The target was an SNF2-related protein from Bacillota, possibly a single domain of it.

Target sequence: MGLGKTFVGSEKLWELNTPFNLVICQKSKINDWIDHFNEYYSDDYQVIRYSKQPISTIPTDSILVVNYETAWRRPELLKLRNFTLMLDESSKIKNERSNQSKFILKLKPENVILLSGTPTGGKYEELWSNFICWDGISRRKYF

Starting minibinder: MKIVLTNENLANMVMLEIKDGYVYVEVFSGKNVKYIKVKKSPKISREEIIKEIEKQVEEFFKEYKTSREHQETLRKLLEIILKSL

The predicted pose of the binder on its target:
Amino acid sequence: MGLGKTFVGSEKLWELNTPFNLVICQKSKINDWIDHFNEYYSDDYQVIRYSKQPISTIPTDSILVVNYETAWRRPELLKLRNFTLMLDESSKIKNERSNQSKFILKLKPENVILLSGTPTGGKYEELWSNFICWDGISRRKYF
Amino acid sequence: MKIVLTNENLANMVMLEIKDGYVYVEVFSGKNVKYIKVKKSPKISREEIIKEIEKQVEEFFKEYKTSREHQETLRKLLEIILKSL
Repeated sequence: MGLGKTFVGSEKLWELNTPFNLVICQKSKINDWIDHFNEYYSDDYQVIRYSKQPISTIPTDSILVVNYETAWRRPELLKLRNFTLMLDESSKIKNERSNQSKFILKLKPENVILLSGTPTGGKYEELWSNFICWDGISRRKYF
Repeated sequence: MKIVLTNENLANMVMLEIKDGYVYVEVFSGKNVKYIKVKKSPKISREEIIKEIEKQVEEFFKEYKTSREHQETLRKLLEIILKSL
């Protein structure tokens, strides 16, 4: 997350400009993300460490930050709409049949940003393949 | 839906959107960006669309003298994202 890395992920999230944003990351990275957004984007967003809040109480222009293990145990997040989803270290998500993968695929984001610490490996490609398949199924269904 | 794929150094990014009969691809290497728009129609095979996108990406690498490391990273990201075609 250093300045020399140009903040590509957070700048893209800002550019996409959805009323809500959800960042899912490893538990050890939650405070880093919160501190980053509060330091560089505090005029743009209210940053919220997500735990159990009802989605109806989340103000517009918010960024919700949560870890993967908590997220799939919180079905309330499936109510979120009009948001950009950012997945930090998505290459560490287990195969497509894991609870984490199944939950993520139930989310209905407007945009998805996949940040990878490792660009190769089956888990990264498996998750991406499921997003591709879901979109492709939707297109075939309506055409 | 816009789908964005980045690598660990966060200086390399690829975006894909398929909209209104076109495939849109954005390729980022540091401060340099290439915007690619290719028609998607029944008369143009998936392979032809991919070849055109790859051709424009290689031209981008040549134009900006993209480092070998960034080229390798972006080719991997591009390979993954183009599977959605």

All structures and binding effects described here came from computation, and none is an experimental finding.

The first mutant, E8H/A11D/I81T, came out behind the starting design in the prediction. Binder E8 had made a backbone hydrogen bond with target S116 and rested against G117, binder I81 had met target W128, and A11 had no steady partner. The mutant could not be placed reliably, so no single swap could be blamed. The starting design remained the template, the best design so far and the basis for further swaps.

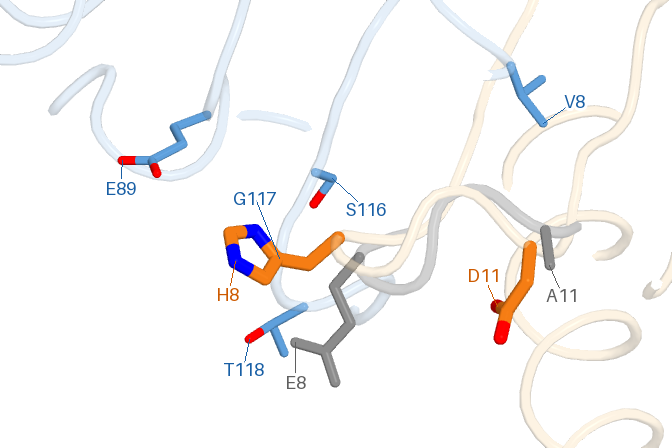
E8H and A11D near target V8, S116 and G117, with old side chains in gray, new ones in orange and target residues in blue. In every panel, a dashed line is a polar contact in that particular model; a bond that most other predictions lack is treated as absent in the text.

E8M/S84P/L85V gave a large predicted gain and became the template. Binder M8 kept the backbone bond to target S116 and laid its flexible, nonpolar side chain against K5, L115 and S116. Binder P84 grazed target W134, whereas serine had contacted I132, and V85 brushed target S129, whereas leucine had no steady contact. The binder also repositioned, bringing its M1 onto target P109 and F131 and its I3 onto F131. Better nonpolar packing was a plausible cause, but the three swaps shared the credit.

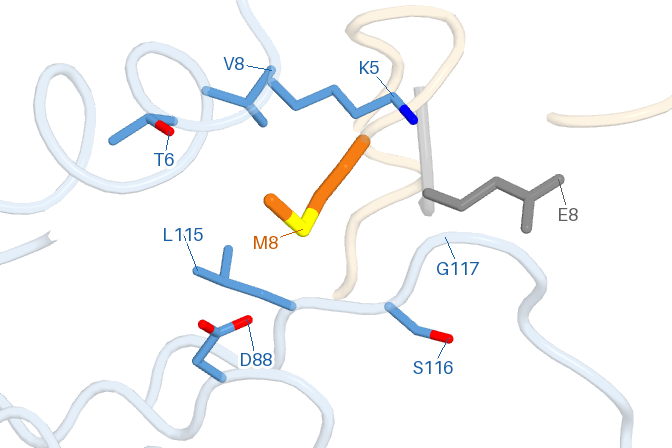
E8M beside target K5, L115, S116 and G117.

With M8N/N9F/V85T, predicted affinity decreased sharply, and no dependable complex emerged. Binder M8 had lain against target K5, L115 and S116, binder N9 had hydrogen-bonded to the backbone of target G117, and V85 had only skimmed target S129. Asparagine offers less nonpolar surface than methionine, and a phenylalanine side chain cannot make asparagine's hydrogen bonds. Either change might have mattered.

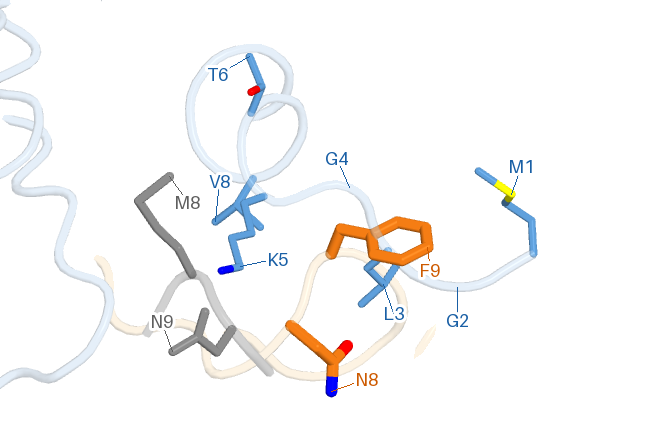
M8N and N9F laid onto the template's pose, near target L3, K5, T6 and V8.

M1Y/I3W/A11M came out far behind in the prediction. In the template, binder M1 sat against target P109, E110 and F131, binder I3 against target V112, F131 and I132, and binder A11 just reached target V8. All three swaps added bulk, so crowding was a possibility, but the mutant's placement was too uncertain to show it.

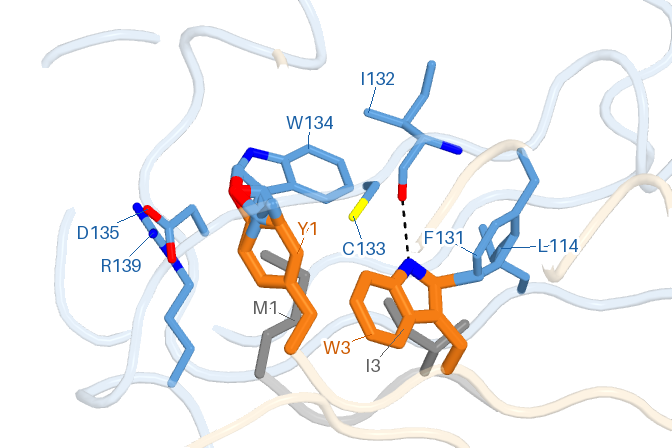
M1Y and I3W near target L114, F131, I132 and W134.

The single swap N7Y was predicted to weaken binding greatly. Binder N7, at the end of the first strand, had leaned on target P119, and with tyrosine there the binder found no convincing position. Aromatic rings often stack well on proline, but this site may have lacked room for one.

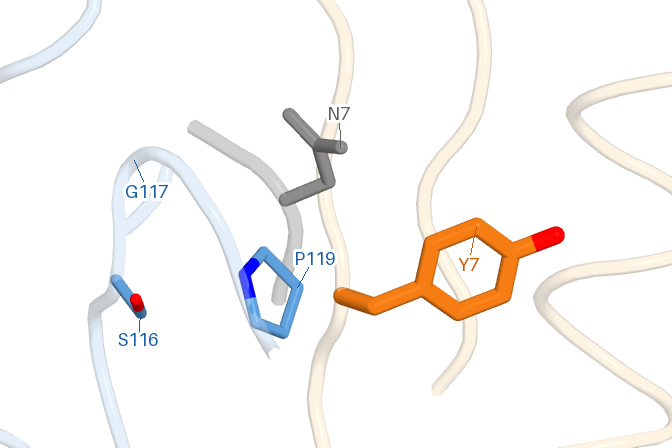
N7Y laid onto the template's pose, beside target S116, G117 and P119.

For T6V the predicted effect was positive, and the mutant became the template. Binder T6 had contacted target V8 and L115 and bonded to the backbone of L114 through both its own backbone and its side chain. Valine gave up the side-chain bond, kept the rest and added a backbone bond to target S116, although binder N7 lost touch with target P119. Valine has threonine's branched shape with a methyl in place of the hydroxyl, which probably suited these nonpolar neighbours while preserving the strand pairing.

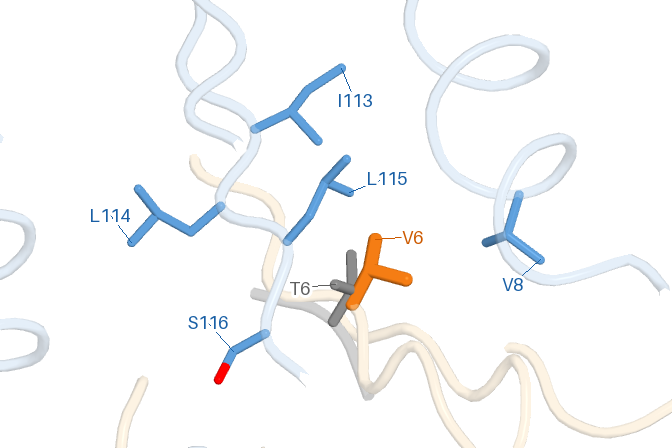
T6V among target V8, L114, L115 and S116.

V6L brought a large predicted loss. Valine's contacts with target V8 and L115 and its backbone bonds to L114 and S116 gave way to a complex that could not be modelled with confidence. Nonpolar character alone was apparently not enough. Leucine is longer and lacks the branch next to the backbone that makes valine and threonine good strand formers.

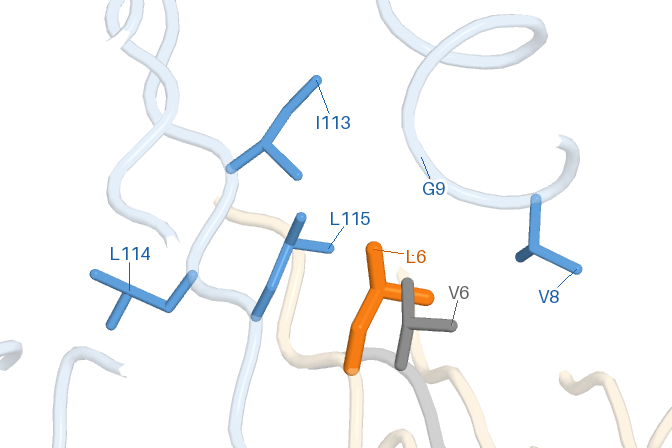
V6L near target V8, G9, I113 and L115.

I80M left predicted affinity about the same, and the template was kept. Binder I80, in the second helix, had touched target P119, E125 and W128, while methionine reached only E125. Elsewhere, binder M15 met target K12 and binder K40 formed a salt bridge with target D135. The gains and losses may have cancelled.

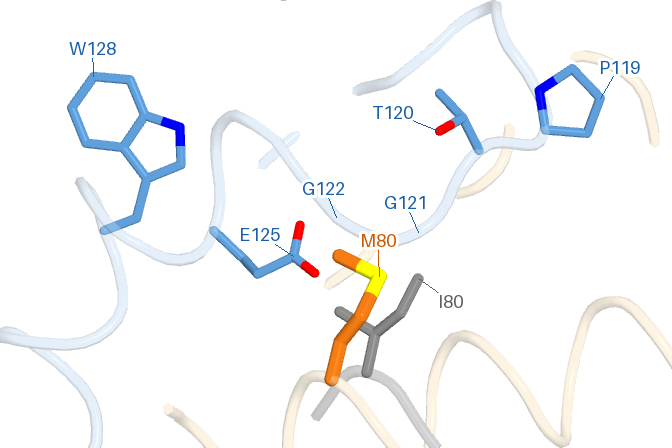
I80M near target P119, E125 and W128.

Predicted affinity decreased steeply with M8G, which had no trustworthy bound structure. Glycine removed the side chain that had covered target K5, L115 and S116, and its flexibility may also have loosened the backbone bond to S116. This single swap showed that M8 mattered to the template, though not how much of the earlier triple mutant's gain it had supplied.

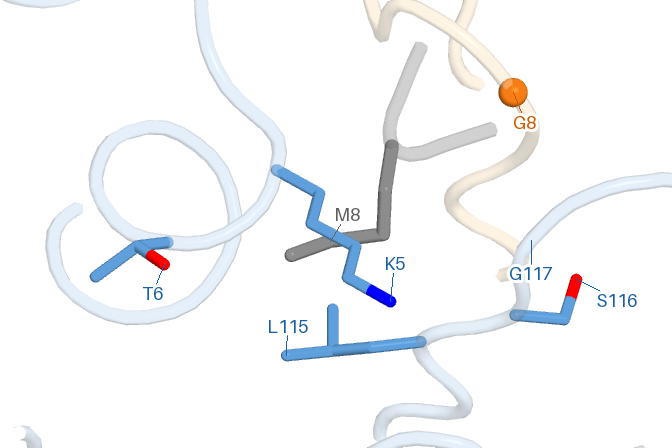
M8G beside target K5, L115 and S116.

The predicted effect of N7W was strongly negative. In this template, binder N7 hydrogen-bonded to the backbone of target G117, while the tryptophan mutant could not be docked reliably. Together with the tyrosine result, this suggested that a large ring fitted poorly where the binder's strand met the target loop.

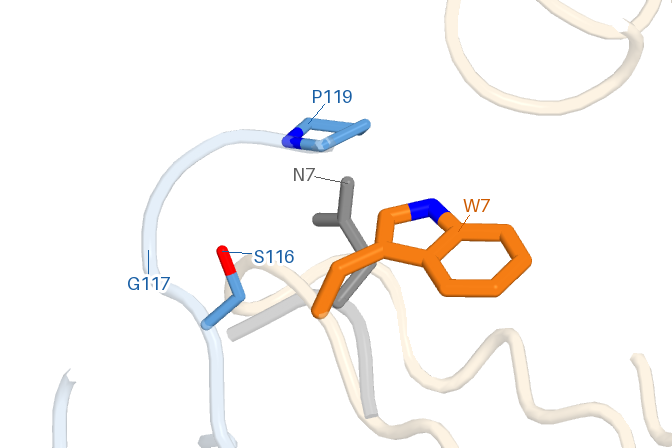
N7W beside target S116, G117 and P119.

L5Y, too, was predicted to weaken binding by a wide margin. Binder L5 had rested on target L114, and tyrosine reached both L114 and S116. However, the binder moved, separating its M1 from target E110, its M8 side chain from S116 and its K40 from W134. The larger ring seemed to gain a local contact at the expense of the overall fit.

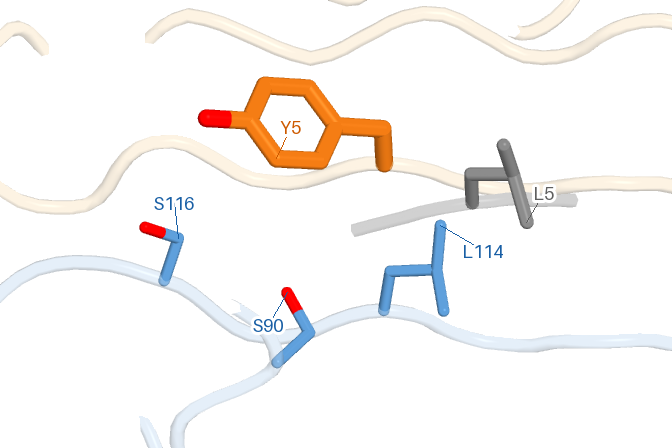
L5Y near target S90, L114 and S116, with the old binder laid onto the new pose.

L82V made no appreciable difference to the prediction and was not carried forward. Leucine and valine at this position in the binder's second helix both only grazed target W134, so shortening the side chain probably had little to disturb.

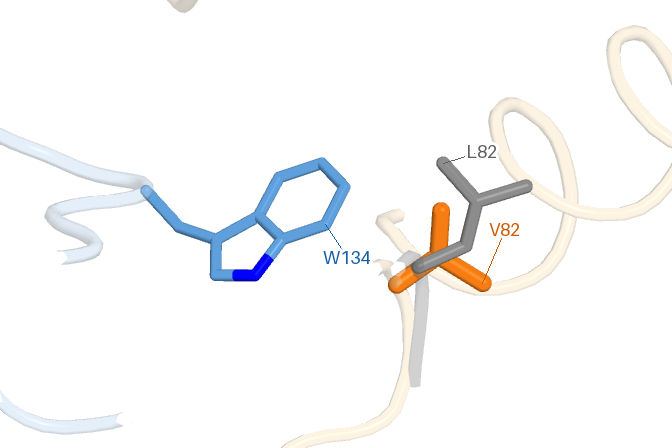
L82V near target W134.

A11F/K40V/I80F produced a large predicted loss, with no well-defined complex. Binder A11 had lightly touched target V8, and binder I80 had contacted target P119, E125 and W128. Binder K40 had lain against target W134 and hydrogen-bonded to its backbone, which a valine side chain cannot do. That loss could not be separated from the effects of two bulky new rings.

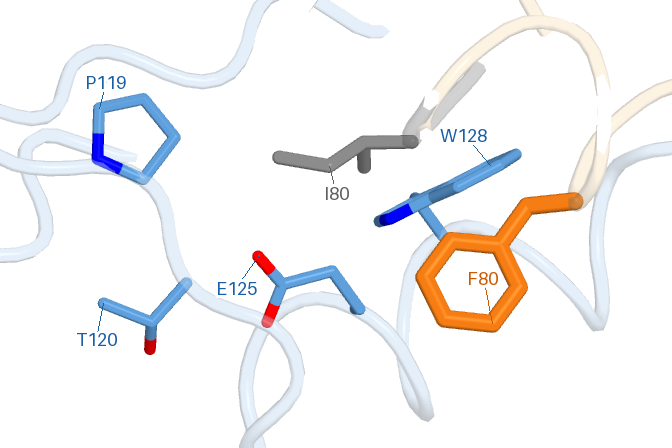
I80F laid onto the template's pose, near target P119, T120, E125 and W128.

M13A came out behind in the prediction. Binder M13, in the second strand, had lain along target K12, whereas alanine only brushed target V8. Binder F28 picked up a contact with K12, but binder I3 lost target V112. Methionine's length probably helped it cover the hydrocarbon part of the lysine, which a lone methyl group could not reach.

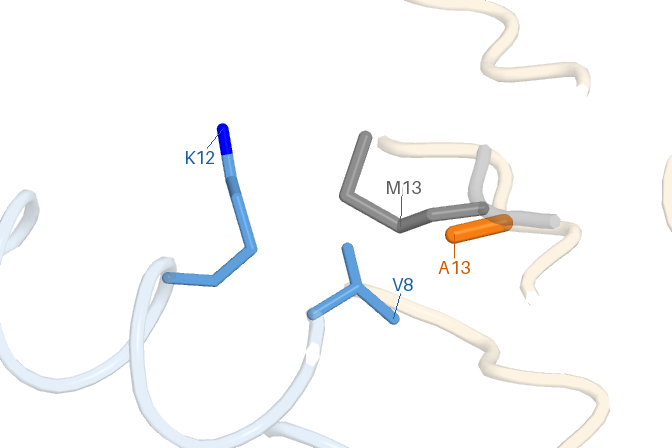
M13A beside target V8 and K12.

Predicted affinity increased with A11N, which became the template. Where alanine had hardly reached target V8, asparagine hydrogen-bonded to the backbone of target T6 and V8 and nestled against F7 and V8. Binder V6 and M8 also gained contact with target F7, and binder M15 with target K12. A small, neutral amide can both donate and accept hydrogen bonds, which likely suited the exposed backbone at the start of this target helix.

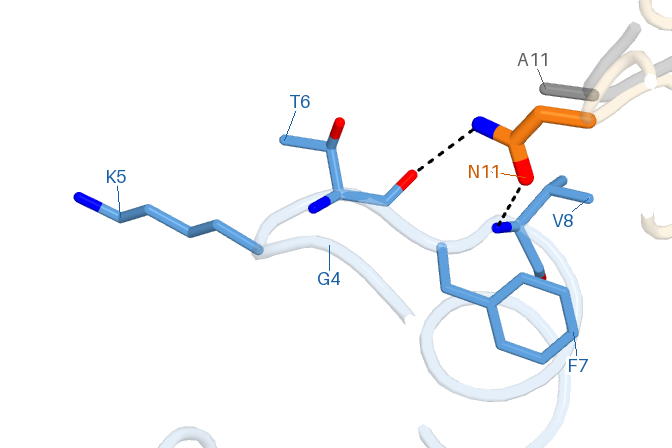
A11N beside target T6, F7 and V8.

M1S/N11K/L16R fell far behind in the prediction, and its binding position was unresolved. The swaps shortened binder M1, which had met target P109, E110 and F131, removed the amide that bonded to the backbone of target T6 and V8, and put a charge where binder L16 had touched target I132. Each was a plausible liability, but none was tested alone.

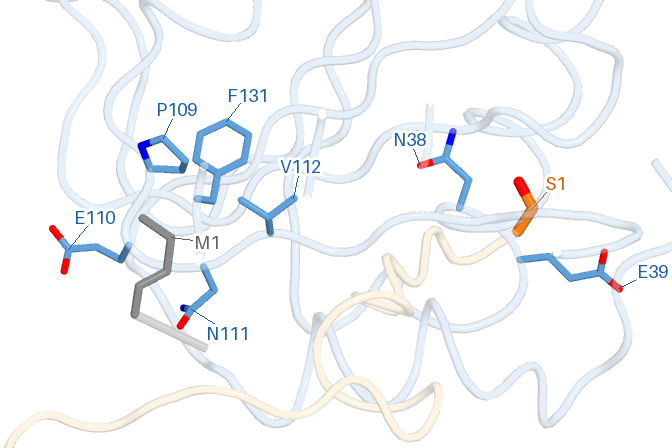
M1S laid onto the template's pose, near target P109, E110 and F131.

For I80Y the predicted loss was large. Binder I80 had sat against target G121 in this template, while tyrosine made only glancing contacts with target I132 and R139. The binder settled differently, with its M1 leaving target P109 and its I3 leaving V112 and F131. Since flexible methionine had been tolerated here, the rigid, bulky ring may have been the difficulty.

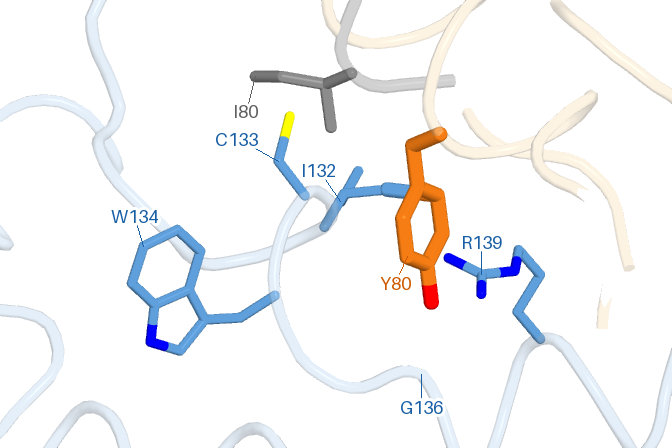
I80Y near target I132, W134 and R139, with the old binder laid onto the new pose.

N12L was roughly neutral in the prediction, so the template stayed. Both asparagine and leucine at this binder position made only marginal contact with target V8, which probably explained why a change in polarity mattered so little.

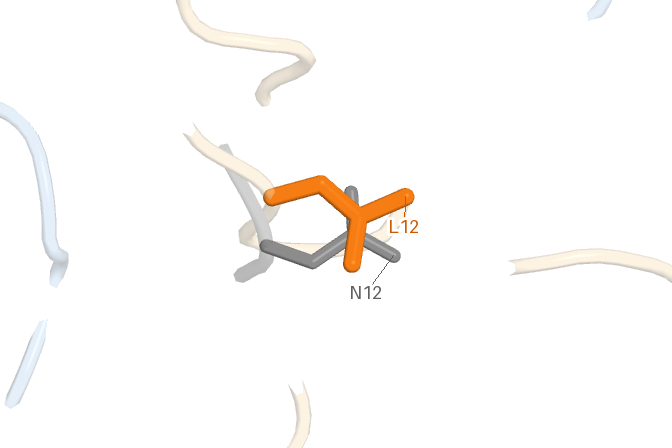
N12L, with no target residue close enough to be drawn.

The best design overall carried T6V/E8M/A11N/S84P/L85V. It came out far ahead of the starting design in the prediction, and its interface was modelled with confidence.

Final sequence: MKIVLVNMNLNNMVMLEIKDGYVYVEVFSGKNVKYIKVKKSPKISREEIIKEIEKQVEEFFKEYKTSREHQETLRKLLEIILKPV

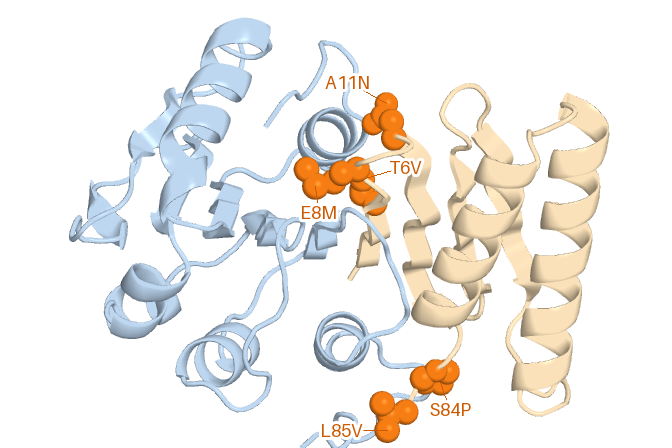
The whole final complex, with the target in pale blue, the binder in pale orange and side chains that differ from the start as orange spheres.

The predictions favored a binder that paired its first strand with the target's, through backbone bonds from binder K2, V4, V6 and M8 to target V112, L114 and S116. Along this stretch, the preferred side chains were leucine over tyrosine at binder position 5, compact, branched valine at 6, asparagine over large rings at 7, and long, nonpolar methionine at 8. In the binder's second strand, the predictions favored an amide at 11 for the backbone of target T6 and V8, and a side chain at 13 long enough to reach target K12.

Binder M1, I3 and L16 covered the target's nonpolar patch around F131 and I132, several binder residues including K40 and P84 surrounded target W134, and binder E26 formed a salt bridge with target K12, although none of these binder positions was tested alone. Binder positions 12 and 82 tolerated the swaps tried, and 80 accepted isoleucine or methionine. The predictions argued against aromatic rings at 5, 7 and 80, a longer side chain at 6, and trimming away the methionines at 8 and 13.